The target is the molybdopterin synthase sulfur carrier subunit from an Acidobacteriota bacterium.

Target sequence: MRVNIRVFARLRDIVGAAELDRDVPTGTTAQRLWEDLVEEFPDISTYTGSISTAVNAEYAKMETVLDDGDEVAFLPPVSGGEVPGSHWVRLCLKN

Starting nanobody, numbered sequentially along the chain: QVQLVESGGGLVQAGGSLRLSCAASGRTSSSFSYGWFRQAPGKEREIVGAITGPRGRTYYADSVRGRVTISRDYAQNTVYLQMNSLKPEDTAVYYCAALVLPLPPLLGHPEFYEYWGQGTQVTVSS

Predicted complex (target, then binder):
Amino acid sequence: MRVNIRVFARLRDIVGAAELDRDVPTGTTAQRLWEDLVEEFPDISTYTGSISTAVNAEYAKMETVLDDGDEVAFLPPVSGGEVPGSHWVRLCLKN
Amino acid sequence: QVQLVESGGGLVQAGGSLRLSCAASGRTSSSFSYGWFRQAPGKEREIVGAITGPRGRTYYADSVRGRVTISRDYAQNTVYLQMNSLKPEDTAVYYCAALVLPLPPLLGHPEFYEYWGQGTQVTVSS
């Protein structure tokens, strides 16, 4: 099956692209996809354990089983070491 | 692939108003979120506010809340920052940026914005 991988911040610098397309076996999880990416780009391994994952623009667990055509985003920790999506940003809704 | 061009900056007296524009072109989408950031001399770049993709929900930093309004023209692919009651502390270069991944917790974090404008200078005299 085919999946799209989107990377940000330092990951994007290491990978050298914002997006990658990969063919993976049916039943591949986000965790397995991350492990495959680490094999291809060893320098991203420093984010293992601190990376956040989104599938089709919704936060997801690494155990999430992927489907054909999924877009998987890997989100490294933000400045100050925060995990994206674990805290609300310092912004207020105007509505 | 996406180009952002800010305009509308300039010199204004304290208490005055300015409207900044951000024209987006290229491979844009109505699902992109847009952020306005600013950077004063000797300071780090900071979020001013953001507007989400198709729903157009707006978010503002505490330092500007009640003084700024962000709006979006989907037909013209243009985002606006209306600033009122300007203070000398608002003096900075203002940047427009596009967030392709529409996750609200990312809005305040410049490292997740994929596309950036070159900035427009706003100077508020006392």

Every structure and binding outcome here is computed, and none is measured by experiment.

Round 1 makes the replacements T58W in CDR2 and L101G in CDR3, and predicted affinity falls. Neither the starting nanobody nor this variant has a reliable placement on the target, so contacts cannot explain the loss. The starting design remains the parent sequence.

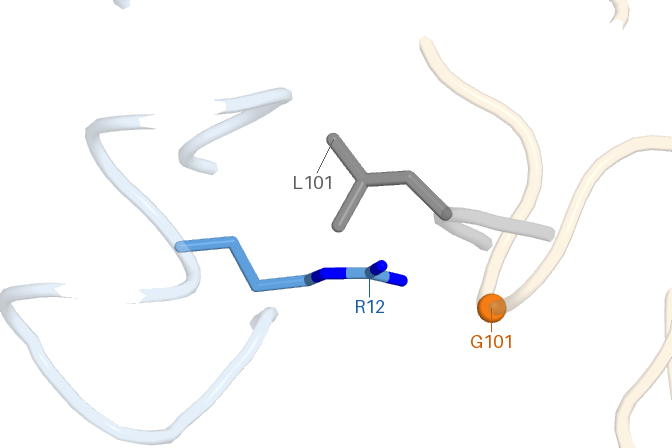
L101G near target R12, with the old binder laid onto the new pose; in all close-ups the old side chain is gray, the new one orange and the target's residues blue. Here and below, any dashes link polar atoms that lie close in one sampled model; the text counts only contacts that most of the models share.

Round 2 combines L101F and L103E in CDR3, and the modelled interaction gets weaker. The pair adds an aromatic ring and a negative charge to the loop, but the pose is still uncertain and neither can be singled out.

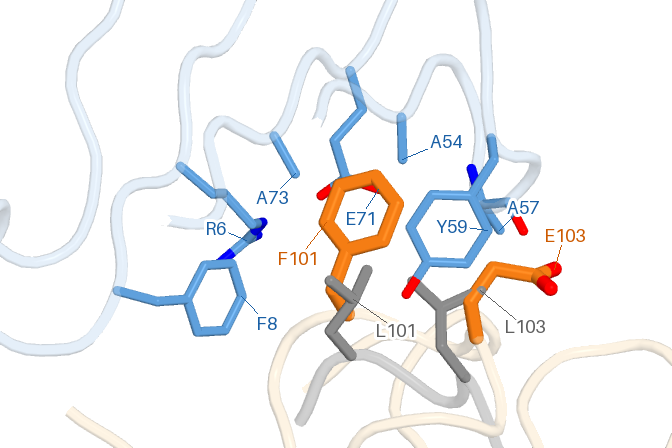
L101F and L103E with target R6, F8, A54, A57 and Y59.

With T58R and the CDR3 replacement H109F in round 3, computed binding stays about level. There is again no dependable pose to interpret, and the parent sequence is unchanged.

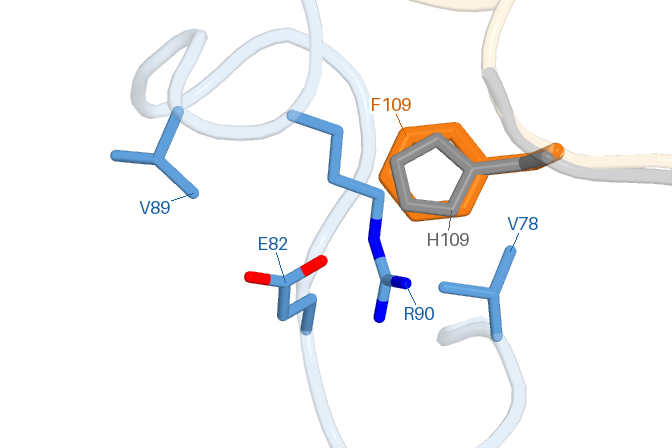
H109F with target V78, E82, V89 and R90.

Round 4 tries L106Q alone, which is predicted to impair binding. Glutamine makes this CDR3 position polar, so a hydrophobic side chain may suit it better, though no reliable contacts are available to confirm that.

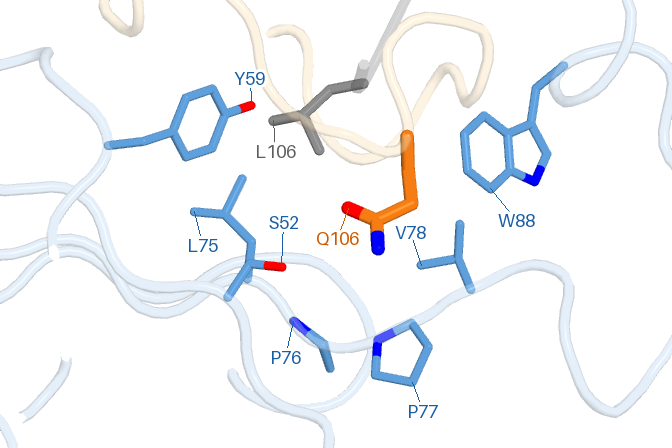
L106Q with target Y59, L75, P76, V78 and W88.

Round 5 pairs S31R in CDR1 with P105D in CDR3, and predicted affinity rises sharply. A well-defined pose appears. Binder D105 hydrogen-bonds to target Y59 and to the backbone of target G85, and rests against Y59 and V89, while binder R31 only grazes target A57. Unlike proline, aspartate can accept side-chain hydrogen bonds, and it plausibly anchors the loop, but this round cannot divide the credit. Both replacements enter the parent sequence.

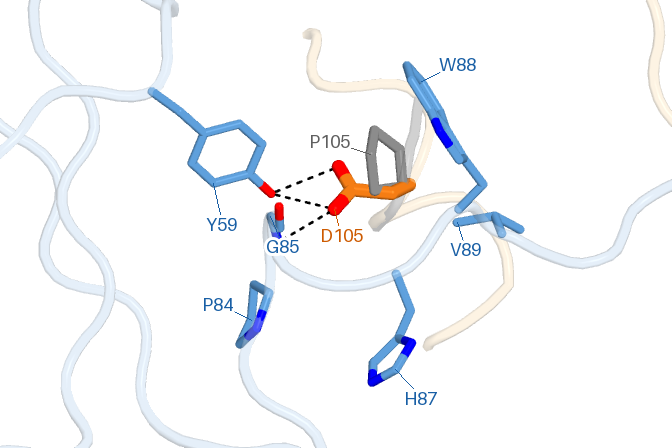
P105D with target Y59, P84, G85, W88 and V89.

In round 6, F112V in CDR3 makes the modelled interface deteriorate severely. Binder F112 lies against a hydrophobic patch formed by target F8, L75, V78 and P84, and with valine the pose becomes unreliable. Valine is hydrophobic too, so the likely problem is that it is too short to cover the patch.

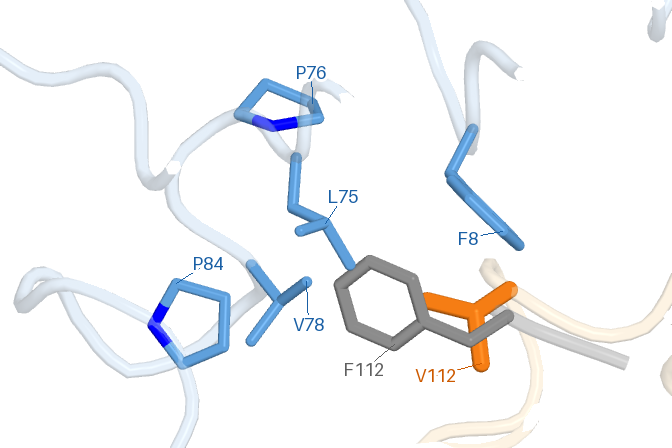
F112V with target F8, L75, V78 and P84.

Round 7 tests D105N, and computed binding goes down steeply. Asparagine keeps the hydrogen bond to target Y59 but loses the one to the G85 backbone, along with the packing on V89. Binder L106 also leaves target P84, and a new contact between binder L107 and target W88 does not compensate. The two side chains are nearly the same size, which suggests that the carboxylate itself, with two acceptor oxygens, is what matters.

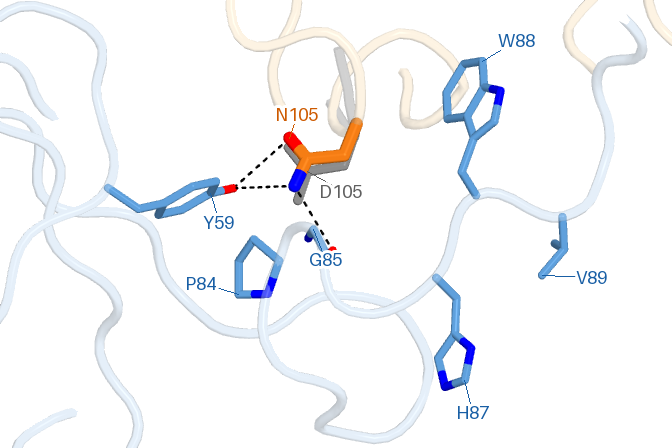
D105N with target Y59, P84, G85, W88 and V89.

Round 8 brings together binder Y59F in CDR2 and D105T, and predicted affinity falls. Binder residue 59 moves from target L91 to C92, and framework I47 picks up target W88. Threonine at 105 still hydrogen-bonds to target Y59, but, as with asparagine, the G85 backbone bond and the contact of binder L106 with target P84 disappear. That repetition points to position 105, although Y59F may contribute.

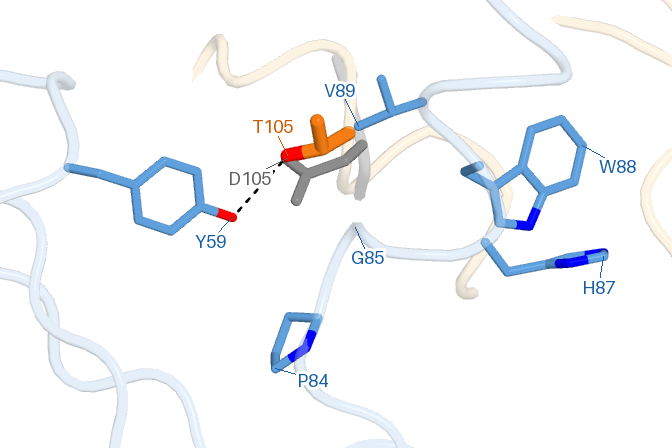
D105T with target Y59, P84, G85, W88 and V89.

L101R and P102M, in round 9, are predicted to impair binding greatly. In the parent sequence, L101 nestles among target F8, A57, A73 and L75, and P102 sits against A57. The variant has no trustworthy pose. A charged arginine probably fits that nonpolar surface poorly, and removing the proline may also loosen the loop.

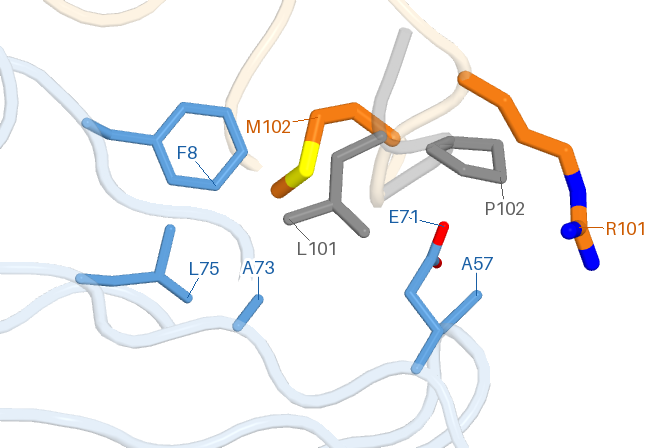
L101R and P102M with target F8, A57, E71, A73 and L75.

Round 10 combines P104F with F112V, and the modelled interaction gets much weaker, again without a settled pose. Binder P104 has no consistent target contact to lose. Since F112V alone causes a similar collapse, the round shows only that phenylalanine at 104 does not rescue it.

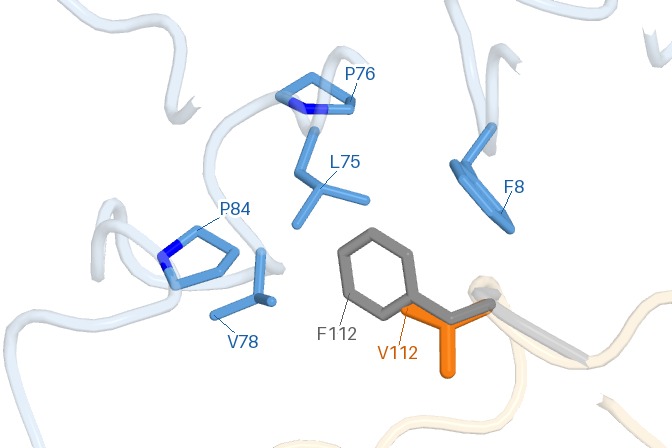
F112V, with the variant laid onto the parent sequence's pose, beside target F8, L75, V78 and P84.

For T58H with P102N in round 11, computed binding goes down. Binder T58 only brushes target L93 and K94, and histidine keeps just the light touch on L93. Asparagine at 102 gives up most of the proline's packing on target A57, which may account for some of the loss. A salt bridge gained between binder E114 and target R12 is not enough to offset it.

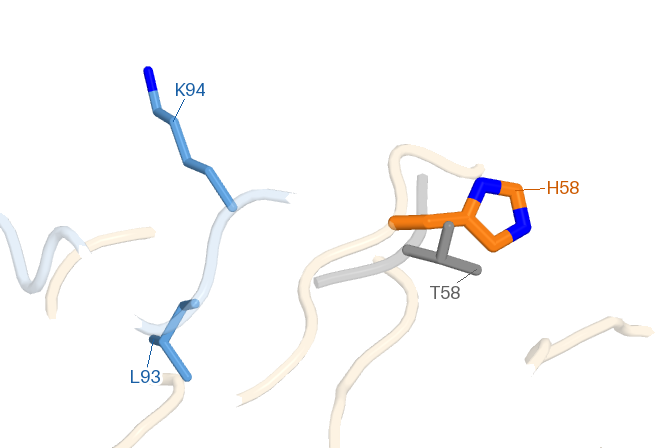
T58H with target L93 and K94.

Round 12 makes E114S in CDR3, and predicted affinity holds roughly steady. The glutamate's salt bridge with target R6 gives way to faint contacts with target F8 and R12. The bridge therefore seems to add little, as is common for ion pairs that compete with water. The parent sequence keeps E114.

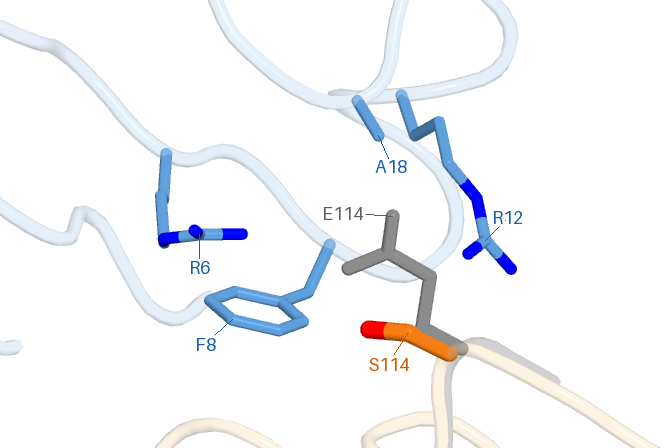
E114S with target R6, F8 and R12.

Round 13 joins T58L to Y113Q in CDR3, and the modelled interface deteriorates. Leucine at 58 only skims target L93, and glutamine at 113 loses the tyrosine's marginal contact with target R12. These small changes explain little, but the pose also shifts and binder L101 comes away from target L75. The cost may thus be indirect, through the seating of CDR3.

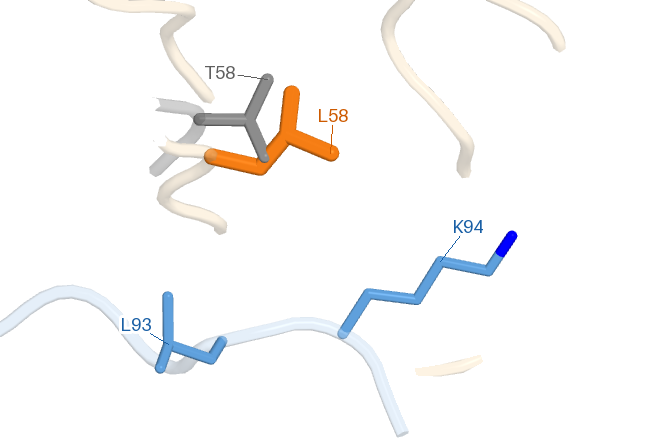
T58L with target L93 and K94.

In round 14, V100N in CDR3 is predicted to improve binding. Valine hardly reaches target R6, whereas residue 100 now hydrogen-bonds to it through the binder's backbone. Binder L99 and E114 also settle against target F8, although binder R31 comes close to the like charge of R6. Because the new bond uses the main chain, asparagine probably helps by letting the loop adopt a better shape. N100 joins the parent sequence.

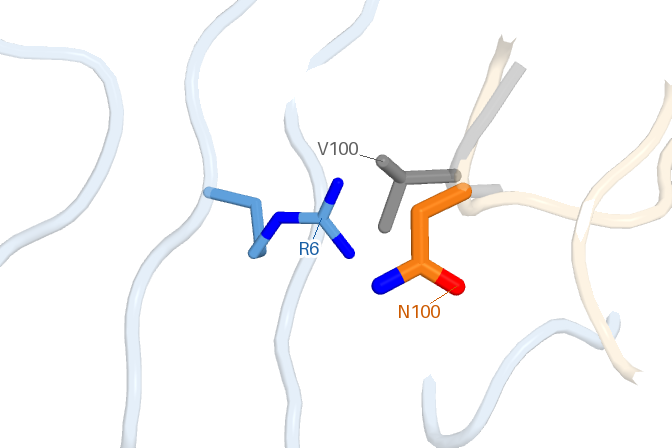
V100N with target R6.

Round 15 applies D105I and E111F, both in CDR3, and predicted affinity falls sharply. In the current parent sequence, D105 hydrogen-bonds to target Y59 and the G85 backbone and packs against Y59 and W88. Binder E111 lies on target A9 and hydrogen-bonds to the backbone of target S79. Neither hydrophobic side chain can make those bonds, and the pose is no longer dependable. The result fits the earlier losses at 105, but E111F may share the responsibility.

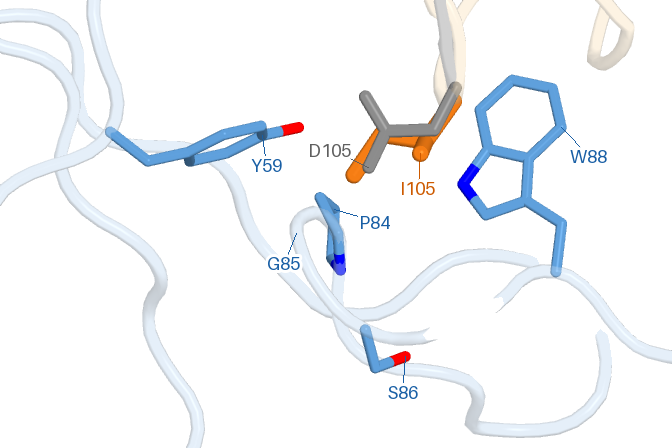
D105I, with the variant laid onto the parent sequence's pose, beside target Y59, P84, G85 and W88.

With L103F and F112Y in round 16, the modelled interaction gets stronger. Leucine at 103 contacts only target Y59, while phenylalanine spreads across target A54, A57, E58, Y59 and L75. Tyrosine at 112 retains target L75, V78 and P84, trades F8 for A9, and adds a hydrogen bond to the P76 backbone. Nearby, binder N100 now packs against target R6, binder E111 moves from target A9 to V78, and binder L101 loses target A73. Fuller packing and the added hydrogen bond are both plausible causes, and both replacements are carried forward.

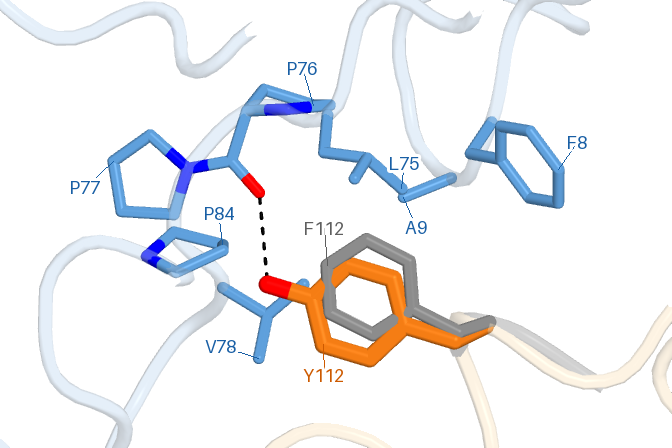
F112Y with target F8, A9, L75, P76, V78 and P84.

Round 17 makes N100D and F103V, and computed binding goes down a long way, leaving no reliable pose. Aspartate might seem a natural partner for target R6, but the existing hydrogen bond comes from the binder's backbone and needs no charge. Valine is probably too small to span the surface that F103 covers. The two effects cannot be separated.

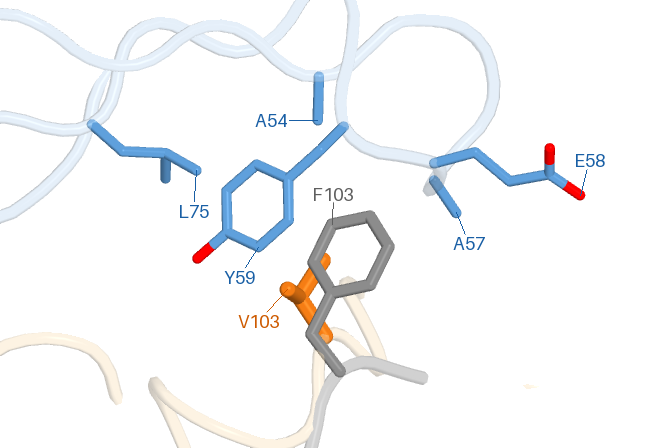
F103V with target A54, A57, E58, Y59 and L75.

The best design is the one from round 16, which carries S31R, V100N, L103F, P105D and F112Y. Its predicted affinity is far above that of the starting nanobody, and its modelled interface is well defined.

Final sequence: QVQLVESGGGLVQAGGSLRLSCAASGRTSSRFSYGWFRQAPGKEREIVGAITGPRGRTYYADSVRGRVTISRDYAQNTVYLQMNSLKPEDTAVYYCAALNLPFPDLLGHPEYYEYWGQGTQVTVSS

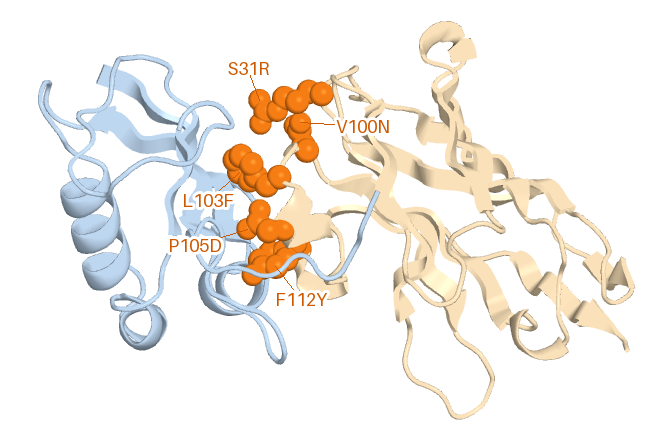
The whole final complex, with the target in pale blue, the binder in pale orange and the side chains that differ from the start as orange spheres.

The predictions favor a binder whose CDR3 covers the target's hydrophobic surface around F8, A57, L75, V78 and P84. That means an aromatic ring at binder 112, with tyrosine also reaching the target P76 backbone, and, on less isolated evidence, phenylalanine at 103 and leucines at 101 and 106. They favor aspartate at 105, linking target Y59 and the G85 backbone, and asparagine at 100, whose main chain bonds to target R6.

At the periphery of the final model, binder R31 forms a salt bridge with target E71, and binder I47, Y59, Y60 and R65 hold the target's L93 to N95 tail, though none of these contacts is tested alone. The salt bridge from binder E114 appears dispensable, and no variant at binder 58 brings a gain. Above all, the predictions argue against shrinking the ring at 112 or exchanging the carboxylate at 105, even for its amide. More tentatively, they argue against small or charged side chains at 101 and 103.